A binder for this site has to cover β-strands that mix hydrophobic side chains and tyrosines with arginines, burying nonpolar surface without stranding charges away from water. The target is a bacterial Peptidase A2 domain-containing protein, possibly just one domain of it. All structures and binding effects here are computed, and none comes from an experiment.

Target sequence: MRFPYQGYPVRGPDGAHLTLLYRPVIPVRIIGPAGDALAYGLVDTGADDTLIPDRFLGPLGVRVASGGGATIGSVGGAVPVRYGTVDLELRRRGRSHCWSALVGFYAGNRVILGHTGFLEYVTASFNGQRRSLTLTPNGTAPPPTMSSP

The starting design is a 93-residue helical minibinder: DSDDEDIKEILKQFYEKFMALVEENLDAEDRKVMEEALKDFIKQMEEYVEDDDKDEAKSFLNYMYAEAENNPKLAKEFKEKLMKVFKEILEEL

Predicted complex (target, then binder):
Amino acid sequence: MRFPYQGYPVRGPDGAHLTLLYRPVIPVRIIGPAGDALAYGLVDTGADDTLIPDRFLGPLGVRVASGGGATIGSVGGAVPVRYGTVDLELRRRGRSHCWSALVGFYAGNRVILGHTGFLEYVTASFNGQRRSLTLTPNGTAPPPTMSSP
Amino acid sequence: DSDDEDIKEILKQFYEKFMALVEENLDAEDRKVMEEALKDFIKQMEEYVEDDDKDEAKSFLNYMYAEAENNPKLAKEFKEKLMKVFKEILEEL
């Protein structure tokens, strides 16, 4: 499956003018026991876990581990995380791939597609010149376990 | 059978409003950058329309709205005007 990067306006190296920063942000469907949500996630090889904003817990109906928040370090420091299971689905041009994933829920506002739950299950090819990401399932993902709504 | 034509008209109106804001608020160099971003956005929206993926189109618009809202590199007044234009197209979908 091949996904285009998304352009994000930033100040360029001269500090005076805009430029586009292209990043591998892709659509992913997040499926829980009570419902599903379609979101755009940043594919991030620097993230240990796949991270979902905790505002999704209610609509998805996901149960998380109680009492034991973990912290995940990235740029900007550690963030409390509670783990739960969802199905993740990629769709592109009439193809789909769906699998069960352990993900972290956190008090952020971005979906991060990290190593646990996402990158471990694909071969990823990042093409900076074409501004595209190619993902190929590697056959190791657990099968989906949620009812689709 | 006119759903695709309705979405295409909505995208045309969005393009016109977006470019009007860009031309009013940005210099020629920054205008070229924002026009490139708009063309990429329209191309991707048209693919979702052609594939009859309304949920994907709406999700993509919500993503773009959130990225504009959270972008510290855009001037506040321009960002606020841009978010209003995104919100208008979201309400029509």

Binder helix 2 runs across target H17 to Y22, helix 3 lies over target L38 and Y40, and the loop after it reaches target Y8 to R11. Each design is built on and compared with the template, meaning the best design so far, initially the starting one. Replacements are always in the binder.

A37Q changes a helix 2 alanine that rests against target L20. The replacement is predicted to be tolerated, with binding essentially unchanged, and is not kept. Glutamine still touches L20, reaches target P9 and hydrogen-bonds to the backbone of target G7. Binder E47 loses its salt bridge to target R93, which may offset these gains.

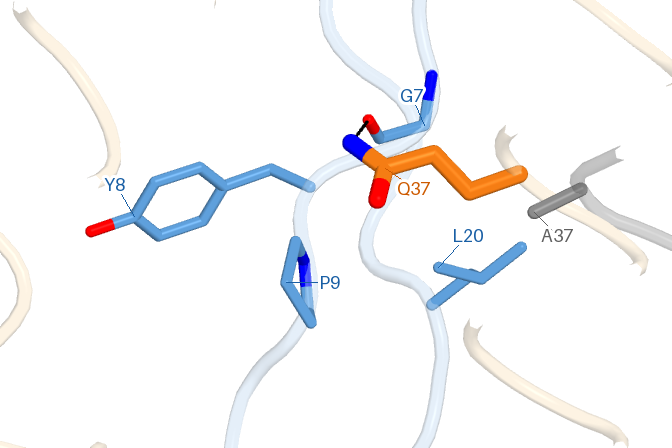
A37Q near target G7, Y8, P9 and L20, with the old side chain gray, the new one orange and target residues blue. Throughout, dashed lines are the polar contacts of just the one model drawn; some don't hold up in repeat predictions, and the text doesn't count them.

F60E+L74Q replaces a helix 3 phenylalanine lying on target Q6 and Y40, and a loop leucine that only grazes target L18. The pair is predicted to diminish binding greatly and is dropped. No reliable bound arrangement emerges. Putting a charge where an aromatic ring was buried is a plausible cause, though neither replacement is tested alone.

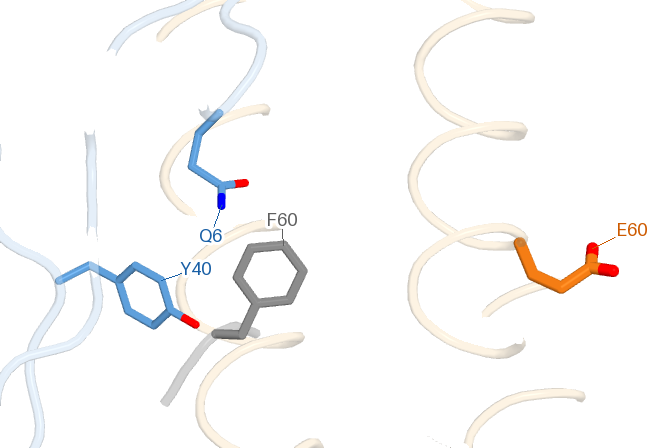
F60E near target Q6 and Y40, with the variant laid onto the template's pose.

A37D puts an acid in place of the alanine against target L20. This is predicted to be damaging, so alanine stays. The model cannot place the binder with confidence. Since glutamine is tolerated, the likely trouble is a short, charged side chain held against a hydrophobic patch; aspartate also suits helices poorly.

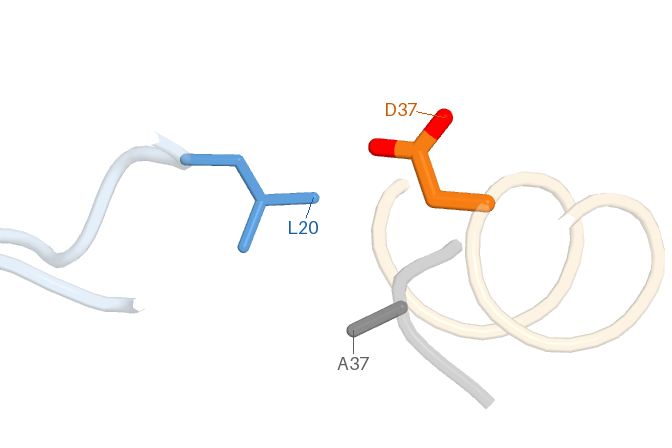
A37D beside target L20, with the variant superimposed on the template's pose.

E67W replaces a helix 3 glutamate that lies against target Y8 and forms salt bridges with target R23 and R110. Tryptophan is predicted to diminish binding and is not adopted. Its contacts are uncertain because the complex is poorly defined, but a bulky neutral ring cannot supply the charge pairing that glutamate offers.

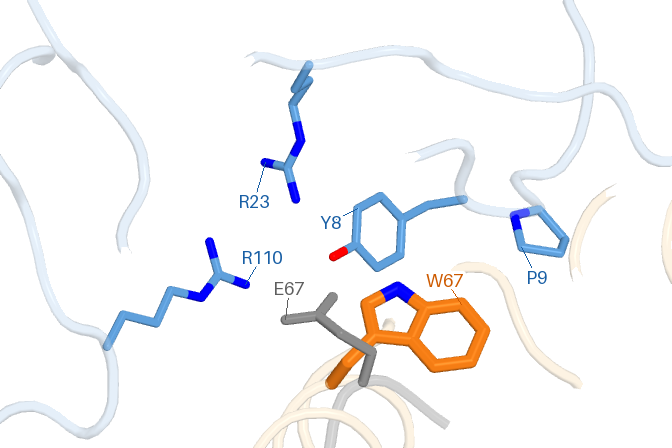
E67W with target Y8, P9, R23 and R110.

K73N shortens a loop lysine that touches target V10 and R11. It is predicted to boost binding greatly, and this design becomes the template. Asparagine keeps both contacts and adds a hydrogen bond to the R11 backbone, while binder E56 gains a salt bridge to target R29. A small amide probably suits the exposed strand backbone, and removing a positive charge beside an arginine may also help.

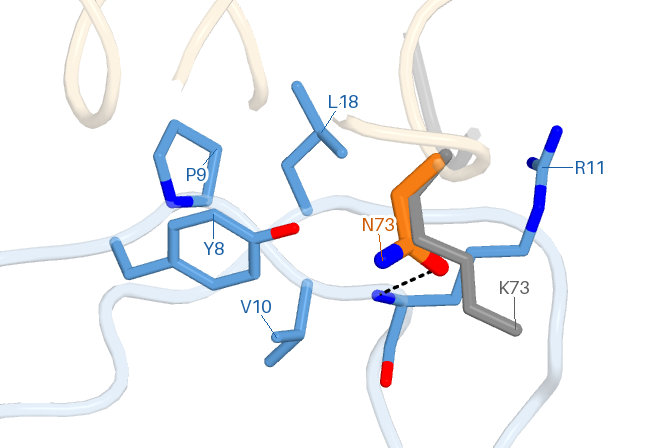
K73N beside target Y8, P9, V10, R11 and L18.

E67F+N73Y puts aromatic rings in place of the glutamate near target Y8 and R23 and the asparagine bonded to target R11. Together they are predicted to be highly damaging, and the template stands. F67 lies on target Y8 and P9, and binder L74 meets target L18. Y73 still touches V10 and R11 and bonds to R11 through its own backbone. The salt bridging at 67 and the side-chain hydrogen bond at 73 are gone, however, and either loss could contribute.

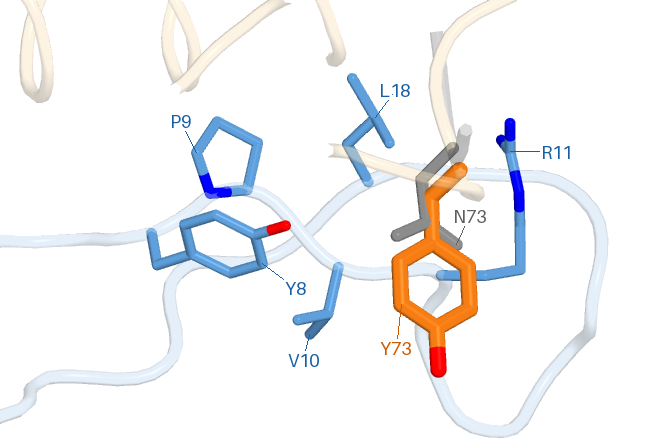
N73Y with target Y8, P9, V10, R11 and L18.

L26W enlarges a loop leucine that has no consistent contact with the target. The replacement is predicted to diminish binding and is set aside. Tryptophan does reach target L18, so the contacts do not explain the result.

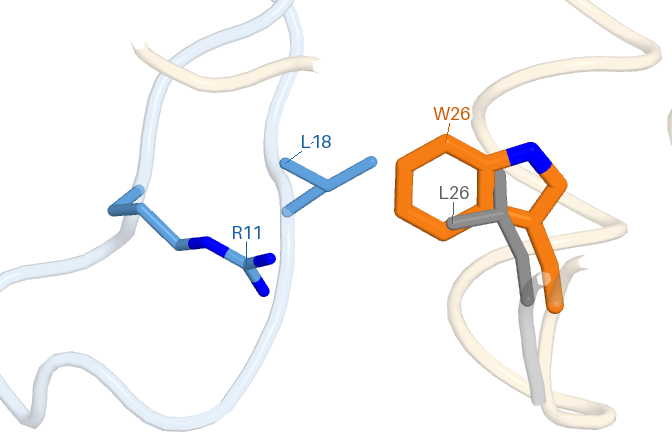
L26W near target R11 and L18.

E56L+L61I changes two helix 3 residues: a glutamate that touches target L38 and pairs with target R29, and a leucine with no lasting target contact. This design is predicted to be advantageous, and both replacements enter the template. L56 gives up the salt bridge and nestles against target P27 and L38. I61 stays off the interface, and binder D30 loses contact with target H17. A better hydrophobic match at 56 is the likely reason, although the two effects are not separated.

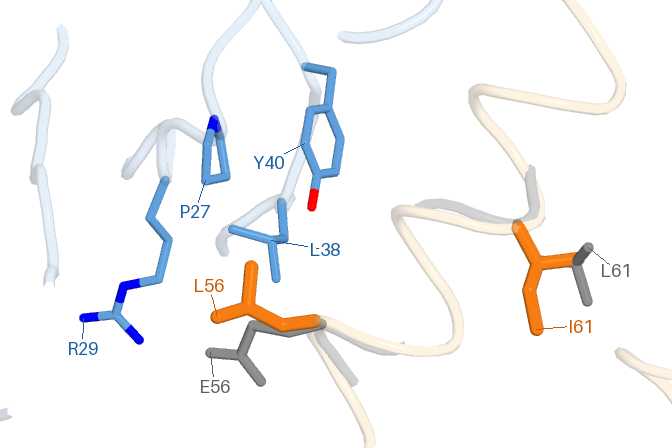
E56L and L61I, with target P27, R29, L38 and Y40.

D3E+S59L lengthens a helix 1 aspartate away from the interface and replaces a helix 3 serine that touches target L38 and hydrogen-bonds to its backbone. The pair is predicted to boost binding and is carried forward. E3 makes no steady target contact, while L59 trades the hydrogen bond for packing across target L38, A39 and Y40. Binder Q44 also settles against target P4, and binder E50 and D51 engage target R93. Leucine probably extends the nonpolar patch beside L56, but a contribution from D3E cannot be excluded.

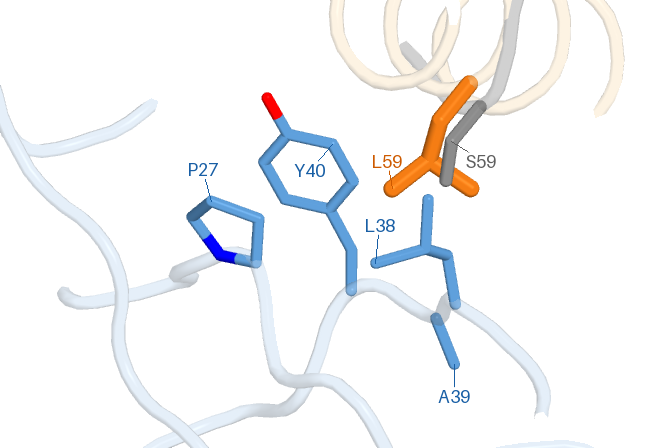
S59L against target P27, L38, A39 and Y40.

N73W replaces the loop asparagine, which in this template touches target V10 and R11 and bonds to R11 through both side chain and backbone. Binding is predicted to diminish sharply, so asparagine remains. Tryptophan covers target P9, V10 and R11 but makes neither hydrogen bond, and binder E47, E50 and D51 lose contacts with target R93. As with lysine and tyrosine, the side-chain bond to the strand is missing, suggesting that it matters more than covered area.

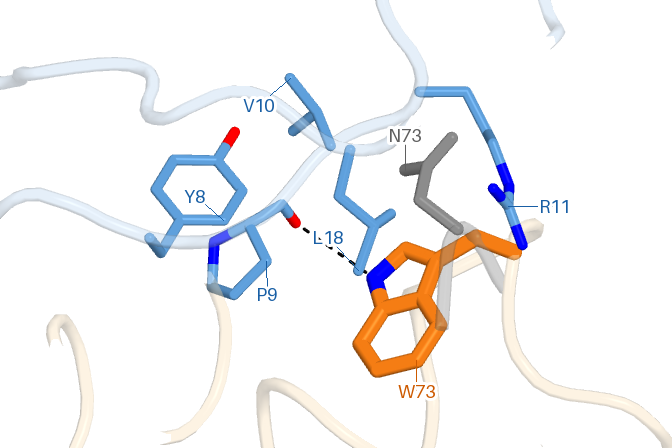
N73W with target Y8, P9, V10, R11 and L18.

E29K+D53E changes a helix 2 glutamate that rests on and hydrogen-bonds to target H17, and a loop aspartate paired with target R91. The combination is predicted to be very damaging and is not kept. K29 touches H17 without the hydrogen bond, and E53 has no stable partner. The binder shifts, making a few new contacts but breaking the salt bridges from binder D30 to target R11 and binder E36 to target R131. Either replacement could be responsible.

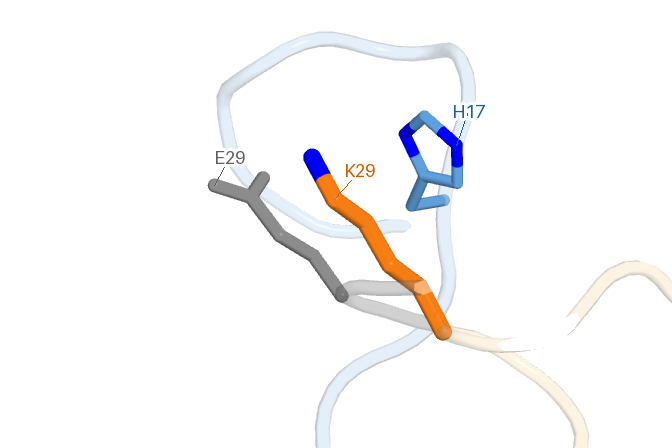
E29K beside target H17, with the old binder laid onto the new pose.

A37L+D53E enlarges the alanine against target L20 and lengthens the aspartate paired with target R91. A large drop in binding is predicted, and the template is unchanged. L37 touches target G7 and L20. E53 again fails to hold R91, and several binder contacts with target R93 disappear. Leucine may crowd a spot that flexible glutamine can accommodate, but the disrupted arginine contacts could equally account for the result.

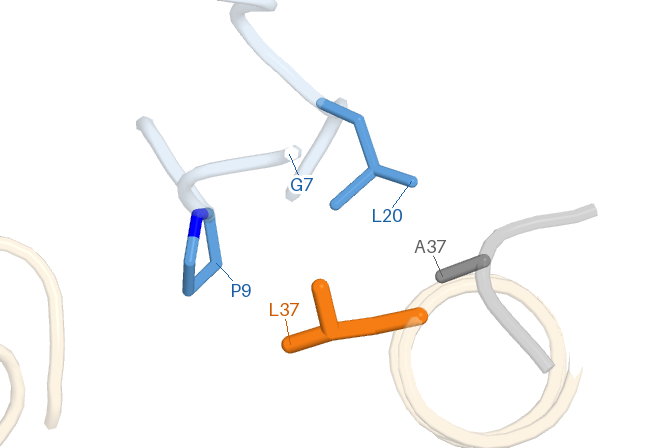
A37L near target G7, P9 and L20.

D30E+D53E adds one methylene to each of two aspartates. Binder D30, in helix 2, pairs with target R11, touches target L18 and hydrogen-bonds to its backbone; binder D53 pairs with target R91. The design is predicted to diminish binding severely and is discarded. It yields no trustworthy bound structure. Both charges are preserved, which points to side-chain length at one or both positions.

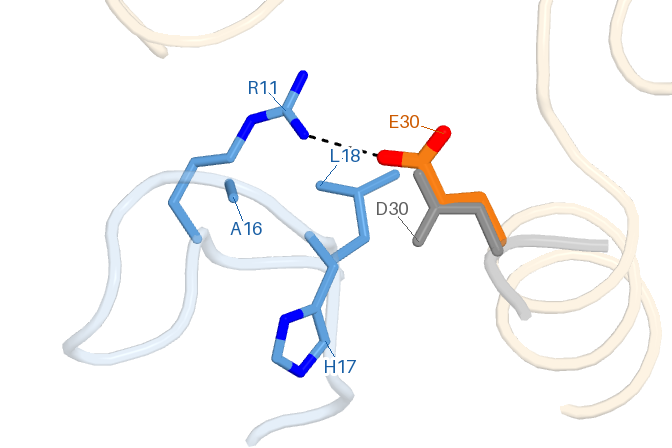
D30E with target R11, A16, H17 and L18.

A28G+D30E alters a helix 2 alanine that does not regularly meet the target, along with the aspartate that links target R11 and L18. These replacements are predicted to be strongly damaging, and neither is retained. G28 remains out of contact. E30 keeps the salt bridge and still touches L18, but loses the backbone hydrogen bond. Binder N73 and L74 gain contacts with target P9, while the pairing of binder D53 with target R91 is among those lost. Glutamate may be too long to serve both partners, and glycine may loosen the helix.

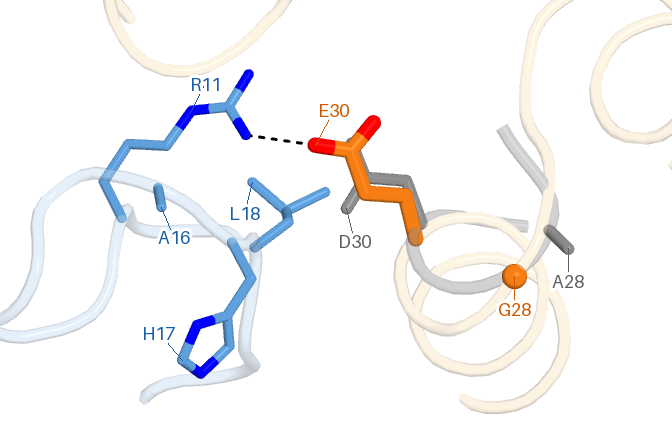
D30E and A28G, with target R11, A16, H17 and L18.

E29K alone reverses the charge of the glutamate bonded to target H17. It is predicted to diminish binding greatly, so glutamate stays. Lysine still touches H17 and gains a salt bridge to target D14, but the H17 hydrogen bond is gone, as are the links from binder D30 to target R11 and binder E36 to target Y22. The new ion pair apparently cannot make up for this, and E29K could by itself explain the outcome of E29K+D53E.

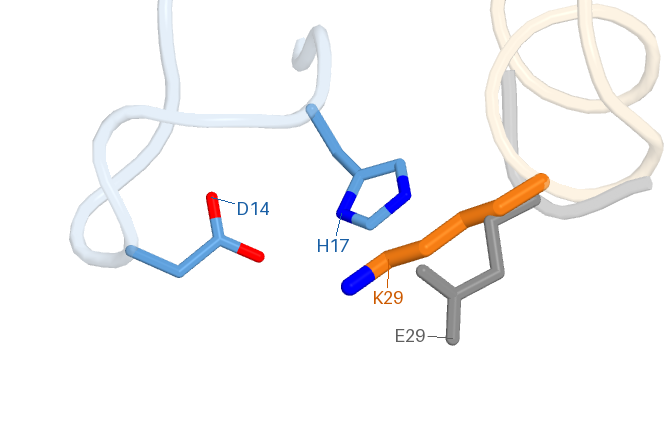
E29K near target D14 and H17.

The best design overall carries D3E+E56L+L59's parent change S59L, together with L61I+K73N. It is predicted to bind far better than the starting design, with a confidently modelled interface.

Final sequence: DSEDEDIKEILKQFYEKFMALVEENLDAEDRKVMEEALKDFIKQMEEYVEDDDKDLAKLFINYMYAEAENNPNLAKEFKEKLMKVFKEILEEL

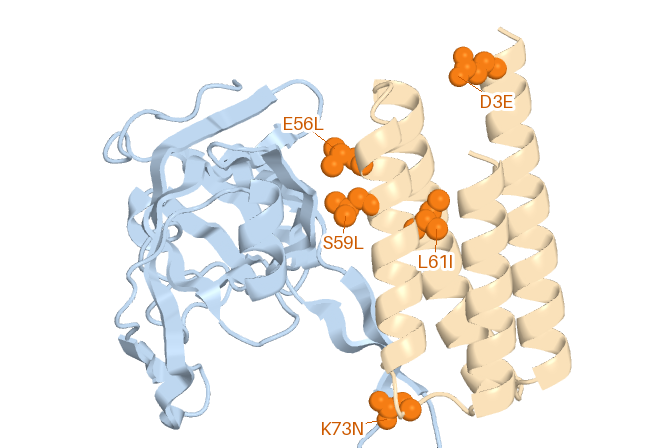
The final complex, with the target pale blue, the binder pale orange and side chains that differ from the start as orange spheres.

For this target, the predictions favor a hydrophobic center bordered by well-fitted polar groups. Binder L56 and L59 cover the patch around target P27, L38 and Y40, beside the rings of binder F60 and Y63. Binder V33, M34 and A37 cover target P9, L18 and L20, with alanine or glutamine acceptable at 37. Position 73 does best with asparagine, whose amide bonds to the backbone of target R11.

Around the rim, the predictions favor acids: binder E29 at target H17, D30 at R11, E36 at R131, E67 at R23, and E47, E50, D51 and D53 along target R91 to R93. They argue against aspartate at 37, lysine at 29 and large aromatics at 26, 67 or 73. An acid at 60 and glutamate at 30 or 53 also look unfavorable, though each is seen only alongside another replacement.